Fitting a nanobody to the clock protein KaiB

How can a binder cover greasy side chains when charged ones lie among them? This site on KaiB, a bacterial circadian clock protein, mixes leucines and aromatic rings with glutamates, lysines and arginine. Burying nonpolar surface is generally favorable, but stripping water from a charge is costly unless a partner replaces it.

Target sequence: MASDFSKDPSPRLDPSPPIHHKQNEFYVLYLYVAGSNSHSRWAINELESICSEYLPGRHEIRIIDIYEHPDLAESERIVATPTLIKKLPPPLRKFIGDLSDRESILIGLDIW

Starting nanobody: EVQLVESGGGLVQAGGSLRLSCVASGIGPHMPIVAWYRQPPGNERDWVATIYKTLIYYADSVKGRFTVSRDNAKNTLYLQMNSLEPEDTATYYCWDLFINIWGQGTLVTVSS

This is the structural model for those sequences.
């Protein structure tokens, strides 16, 4: 189960469901993984599957290997992998774990 | 590494206008996903606007009054603020969401 997260200086996260803006918004999603292993590959495939099914044509996925980009992992305070961060649309949302609970991810991403 | 510097803040009377700038410098991509935030005195930072490519999002409280634009040749993000009210008084920050860095802020004071 992923949880909401904010940074210091912290933007205010909106914990409520979307007010009026979700159906055609473009999603930018960063997935942080640790190396090339079966856990990383599964998380990548699951995210791609979710986006293809629910966000066709309106998503961009960036895979970040924390061993190749330790500065990005540090700045985002990645404490476990995989971690998924929704950079767009606002607000930011952070999901820690293997993405196995698809419905929780969909709800947290506000995908309708 | 990228650094951000905001400028253009100052004292203005209610109903007035200001234009803020955020200039990115240093090595690396400059503001591929970038936002304006503001911190009113004694309060937490509030989201103002986000720009990614041609996608622009505004907080409801500023929609119609504030306009974001950018000049990629100068690595500069602008915030045009019109019809200012005292509640717009805050330190305004730009935030590079790609590398998770903030500028140092520029103070806007709107007097009644």
């Amino acid at each position: 189960m992923a949880s909401d997260f904010s940074k210091d200086p912290s933007p205010r996260l909106d914990p409520s469901p979307p007010i009026h803006h979700k159906q055609n918004e473009f999603y930018v999603l960063y997935l942080y993984v640790a190396g090339s292993n079966s856990h990383s590959r599964w998380a990548i495939n699951e995210l791609e599957s979710i986006c293809s099914e629910y966000l066709p044509g309106r998503h961009e996925i960036r895979i970040i290997d924390i061993y190749e980009h330790p500065d990005l992992a540090e700045s985002e305070r990645i404490v476990a992998t995989p971690t998924l961060i929704k950079k767009l649309p606002p607000p930011l949302r952070k999901f820690i774990g293997d993405l196995s609970d698809r419905e929780s991810i969909l709800i947290g991403l506000d995908i309708w | 590494e990228v650094q951000l510097v905001e400028s253009g803040g100052g004292l203005v009377q209610a109903g007035g206008s200001l234009r803020l700038s955020c200039v990115a410098s240093g090595i690396g991509p400059h503001m591929p996903i970038v936002a304006w935030y503001r911190q009113p005195p004694g309060n937490e930072r509030d989201w103002v606007a986000t720009i990614y490519k041609t996608l622009i999002y505004y907080a409801d409280s500023v929609k119609g009054r504030f306009t974001v634009s950018r000049d990629n040749a100068k690595n500069t993000l602008y915030l045009q603020m019109n019809s200012l009210e005292p509640e717009d008084t805050a330190t305004y920050y730009c935030w590079d969401l790609f590398i998770n860095i903030w500028g140092q802020g520029t103070l806007v004071t709107v007097s009644s």

Numbering is sequential along each chain rather than by an antibody scheme, and every edit is to the binder. All structures and outcomes here are computed, so real binding may differ.

Candidate 1. What does F98S, in the CDR3 loop, do to the starting design?

Prediction: It ranks higher and is kept. F98 lies against target Y30 and R62, whereas serine touches only Y30, and the binder shifts. A bulky nonpolar ring may be a poor neighbor for the charged arginine.

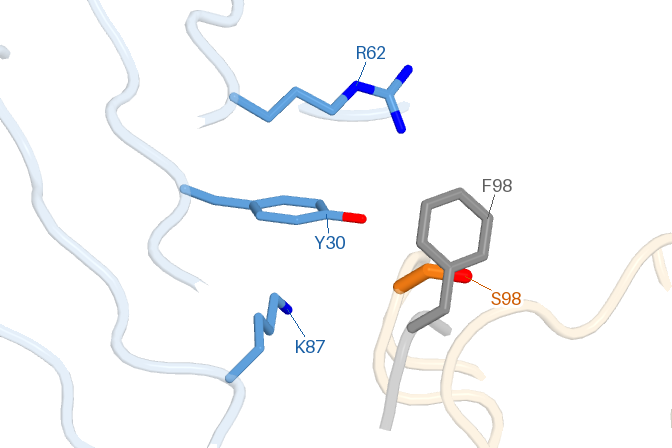
F98S near target Y30, R62 and K87, with the old side chain gray, the new one orange and target residues blue. Each close-up shows one of several predicted models, with close polar atoms joined by dashes; the description keeps to bonds found in a majority of the models.

Candidate 2. How does L55R, in CDR2, compare with the best design so far?

Prediction: It scores about level and is not adopted. Arginine rests on target F26 as leucine does, plausibly through its hydrocarbon stem. As the binder moves, its T50 gains target L88 and its Y57 loses target P90.

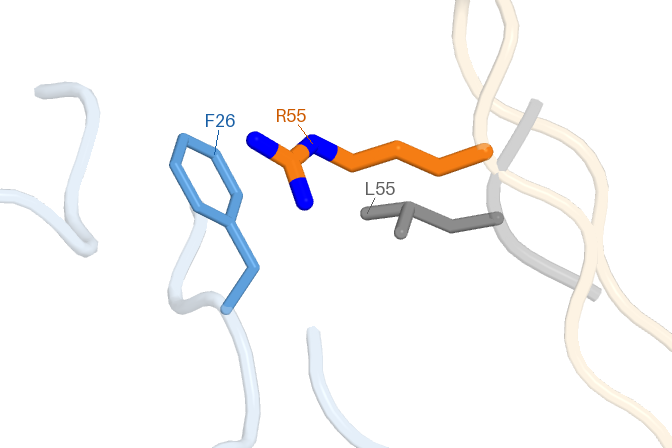
L55R beside target F26.

Candidate 3. What follows from L97M in CDR3?

Prediction: The rank is essentially unchanged, so leucine stays. Both residues hydrogen-bond to target K87 through the backbone, which needs no particular side chain.

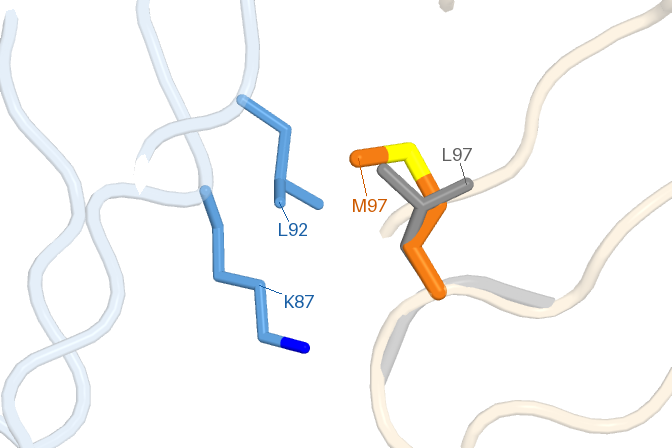
L97M near target K87 and L92, with the old binder laid onto the new pose.

Candidate 4. How does S98D+I99R fare in the same loop?

Prediction: It ranks about the same and is set aside. Aspartate adds a hydrogen bond to target Y30 and a salt bridge to target R62. However, R99 gives up isoleucine's packing on target L72 and backbone bond to target S75, which it only grazes, and binder N100 leaves target E76. Gains and losses may cancel.

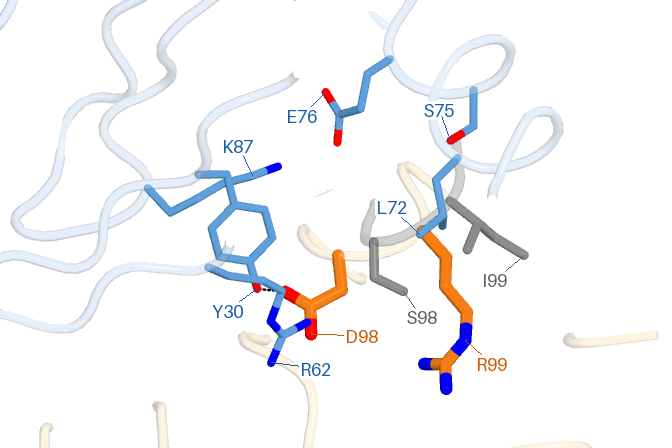
S98D+I99R among target Y30, R62, L72, S75 and E76.

Candidate 5. What is the effect of L97N+I99K?

Prediction: It scores far below the best design so far and is dropped. The original residues bond to target K87 and S75 and cover target L72, but the variant has no reliable placement. Removing two hydrophobic side chains may unsettle CDR3, though neither edit can be blamed alone.

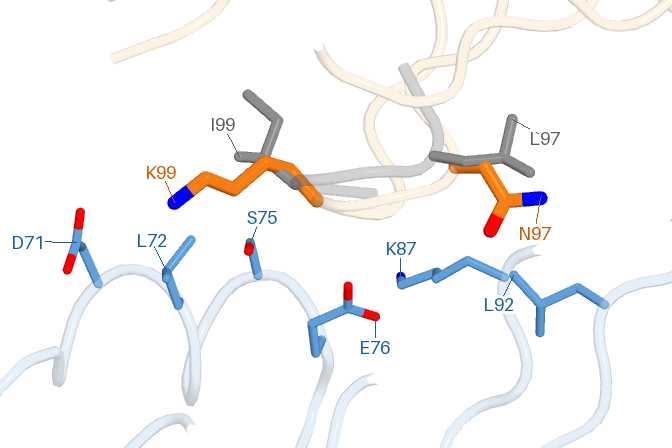
L97N+I99K laid onto the earlier pose, near target L72, S75 and K87.

Candidate 6. Where does I33S+Y52S, spanning CDR1 and CDR2, rank?

Prediction: It ranks far lower and is discarded. I33 contacts target Y30, K87 and L88, while Y52 covers target V28 and L88 and hydrogen-bonds to target E60. Two serines probably leave this surface poorly filled, although the variant's position is too uncertain to tell.

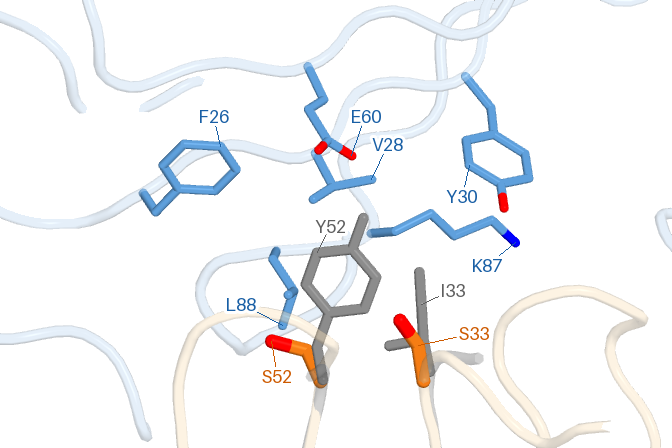
I33S+Y52S laid onto the earlier pose, near target V28, Y30, E60 and L88.

Candidate 7. What about Y52I+K53S, both in CDR2?

Prediction: The pair is computed to be strongly unfavorable and is not kept. No dependable complex emerges. Isoleucine cannot reproduce tyrosine's hydrogen bond to target E60, nor serine the salt bridge from K53, so that glutamate plausibly loses both partners.

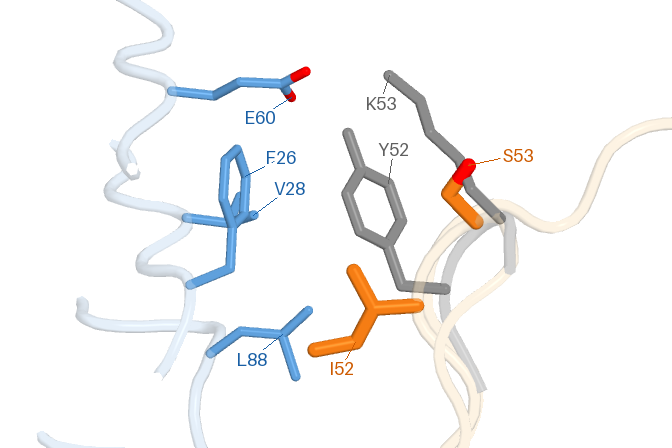
Y52I+K53S laid onto the earlier pose, near target V28, E60 and L88.

Candidate 8. How does Y52V+K53R compare?

Prediction: It scores far below the best design so far, which stands. Its docking is uncertain, so new contacts cannot be read. Keeping a positive charge at 53 does not suffice here, perhaps because valine lacks tyrosine's reach and its hydrogen bond to target E60.

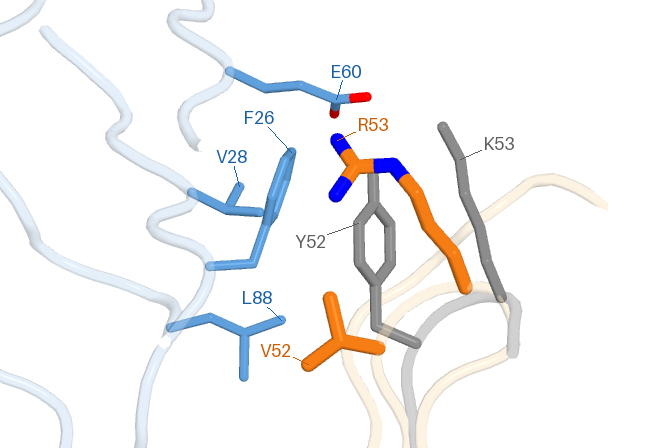
Y52V+K53R laid onto the earlier pose, near target V28, E60 and L88.

Candidate 9. What does S98D+I99G do in CDR3?

Prediction: The result is roughly a tie, and neither edit is adopted. Aspartate again bonds to target Y30 and R62. Glycine preserves the backbone bond to target S75 but cannot cover target L72, and binder N100 loses target E76. Lost packing may offset the polar gains.

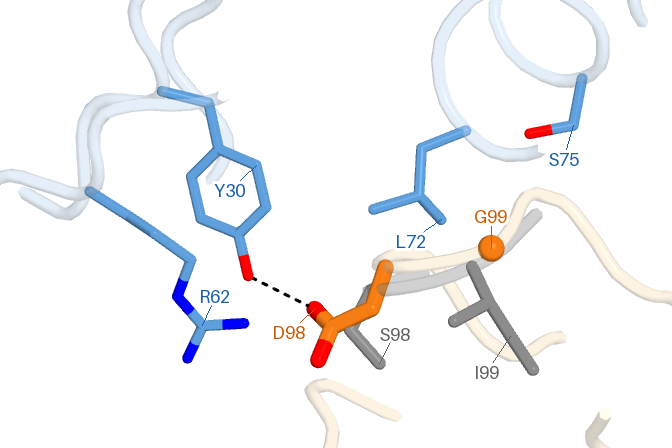
S98D+I99G near target Y30, R62, L72 and S75, with the old binder laid onto the new pose.

Candidate 10. What comes of T54E+S98D?

Prediction: It scores above the best design so far, and both edits carry forward. Where serine simply touches target Y30, aspartate also hydrogen-bonds to it and pairs with target R62, this time with binder I99 intact. Position 54 in CDR2 has no lasting contact before or after, so aspartate is the likelier contributor, though this pair does not isolate it.

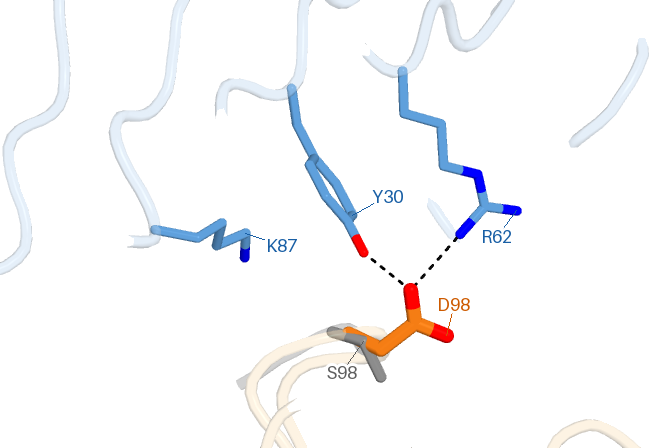
S98D beside target Y30, R62 and K87.

Candidate 11. How does L55R+Y57R fare in CDR2?

Prediction: It is computed to be favorable, and both arginines stay. Position 55 remains on target F26, while 57 trades packing on target L88 and P90 for a glancing contact with target E25. The binder shifts, settling its L97 against target K87. Positive charge near the glutamate may help, but the contacts give no clear explanation.

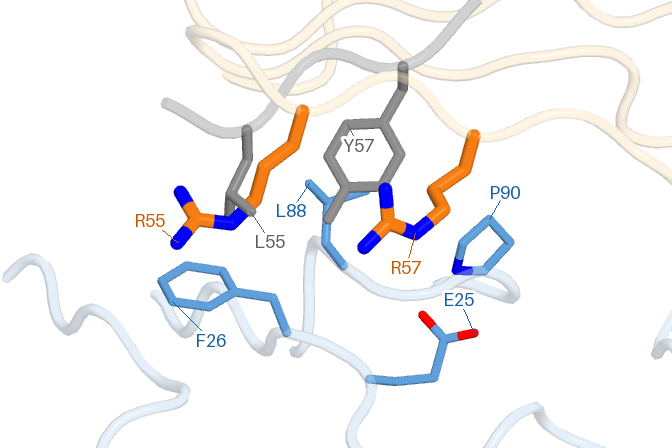
L55R+Y57R with target E25, F26, L88 and P90.

Candidate 12. What happens with I33M+D98E?

Prediction: It ranks lower and is dropped. Methionine adds contact with target V28, while glutamate keeps the salt bridge to target R62 but loses the hydrogen bond to target Y30. Binder Y52, L97 and I99 also lose packing on target F26, K87 and L72, respectively. The longer side chains may disturb the surrounding fit.

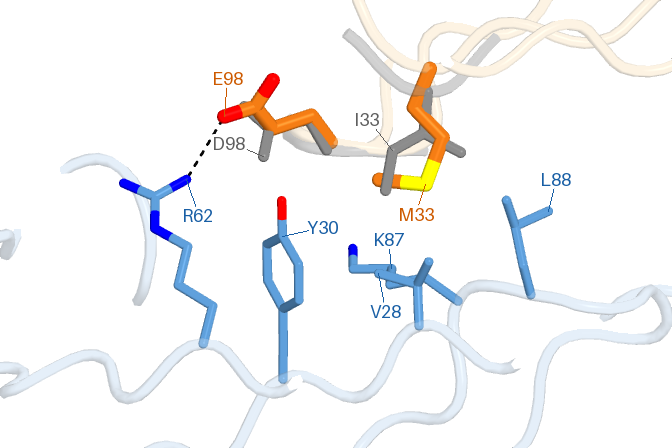
I33M+D98E among target V28, Y30, R62, K87 and L88.

Candidate 13. What does D98S do on its own?

Prediction: It ranks far lower, so aspartate remains. Serine still touches target Y30 but forms neither the hydrogen bond to it nor the salt bridge to target R62. This single edit isolates the value of D98, which most likely comes from those bonds.

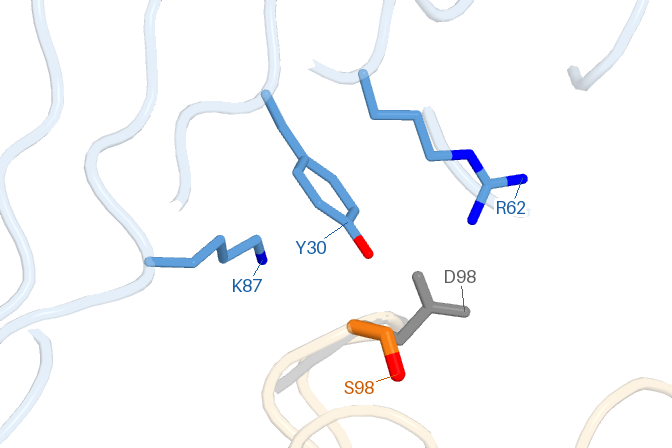
D98S beside target Y30, R62 and K87.

Candidate 14. Where does P29A+W95A, in CDR1 and CDR3, land?

Prediction: It scores above the best design so far and replaces it. Position 29 makes no persistent contact either way. W95 lies on target L92, and with alanine there, the binder shifts and its L97 moves its packing from target K87 to L92. Less bulk may let CDR3 settle, or losing proline may relax CDR1; the effects are not separated.

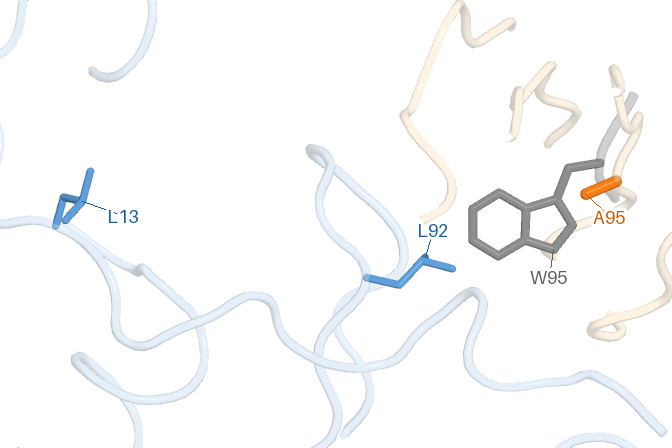
W95A near target L13 and L92.

Candidate 15. What is the effect of Y52Q?

Prediction: It scores about level, and tyrosine is retained. Glutamine loses target F26 but keeps target V28, L88 and the hydrogen bond to E60. In the shifted pose, binder I33, Q39 and E44 gain target V28, F5 and P15, respectively. The ring appears dispensable when packing and hydrogen bonding survive, though the new contacts may compensate.

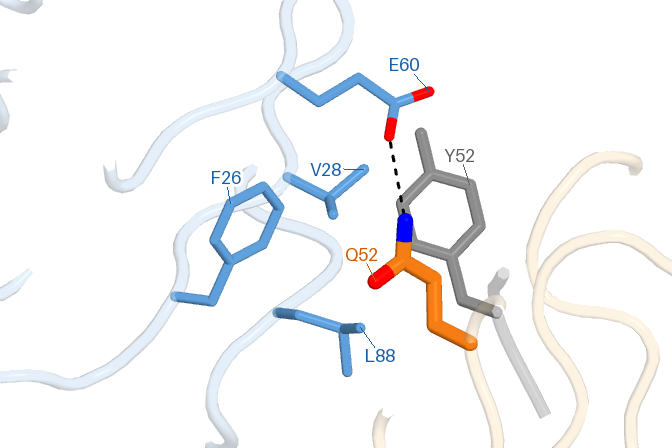
Y52Q with target F26, V28, E60 and L88.

Candidate 16. How does Y52R+I99L fare?

Prediction: It is computed to be highly unfavorable and is rejected. Arginine keeps tyrosine's packing partners and forms a salt bridge with target E60, but binder K53 loses its own bridge there, and binder I33 leaves target Y30. Leucine holds the backbone bond to target S75 while losing target L72. Since other edits at 99 lose that packing in candidates that tie, competition for the glutamate is a plausible but unproven cause.

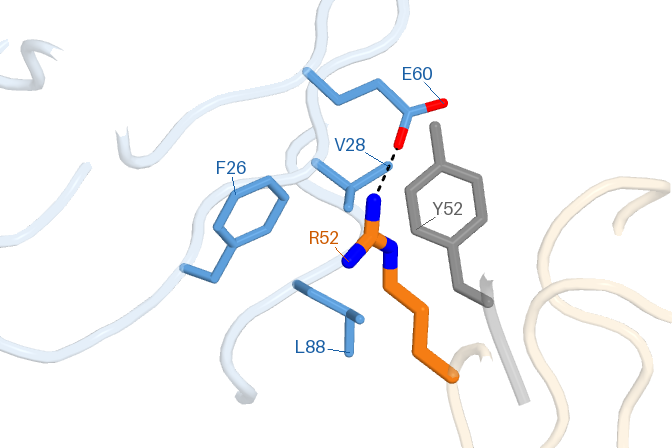
Y52R with target F26, V28, E60 and L88.

The best design overall is candidate 14, which carries P29A+T54E+L55R+Y57R+W95A+F98D relative to the start. It ranks far higher than the starting nanobody, and its interface is predicted with confidence.

Final sequence: EVQLVESGGGLVQAGGSLRLSCVASGIGAHMPIVAWYRQPPGNERDWVATIYKERIRYADSVKGRFTVSRDNAKNTLYLQMNSLEPEDTATYYCADLDINIWGQGTLVTVSS

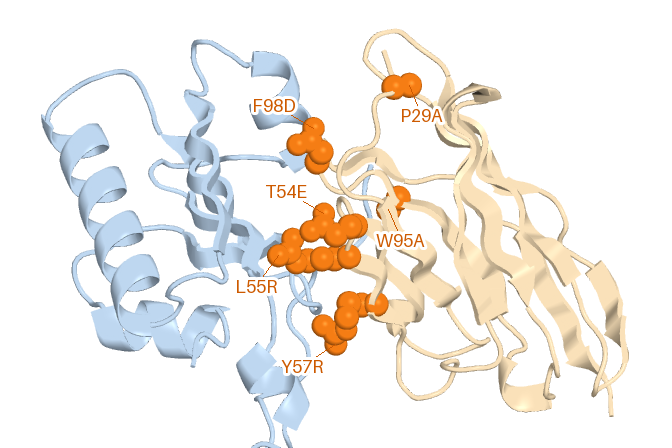
The final complex, with the target pale blue, the binder pale orange and side chains that differ from the start as orange spheres.

Against this face of KaiB, the predictions favor hydrophobic cover with well-placed partners for the charges. The clearest preference is aspartate at binder position 98, bonding to target Y30 and R62. Position 52 suits tyrosine or glutamine, which cover target V28 and L88 and hydrogen-bond to target E60, leaving room for the salt bridge from binder K53. Arginines at 55 and 57, favored as a pair, end up resting on target F26 and forming a salt bridge with target E25, respectively.

Nonpolar contact comes from binder I33 on target Y30 and L88, binder W47 on target P90, binder L97 on target L92 and binder I99 on target L72, while hydrogen bonds involving backbone tie CDR3 to target K87 and S75. Alanines at binder 29 and 95 are favored together. The predictions argue against serine or phenylalanine at 98, and against combinations that put a short side chain or arginine at 52, lengthen both 33 and 98, or make both 97 and 99 polar.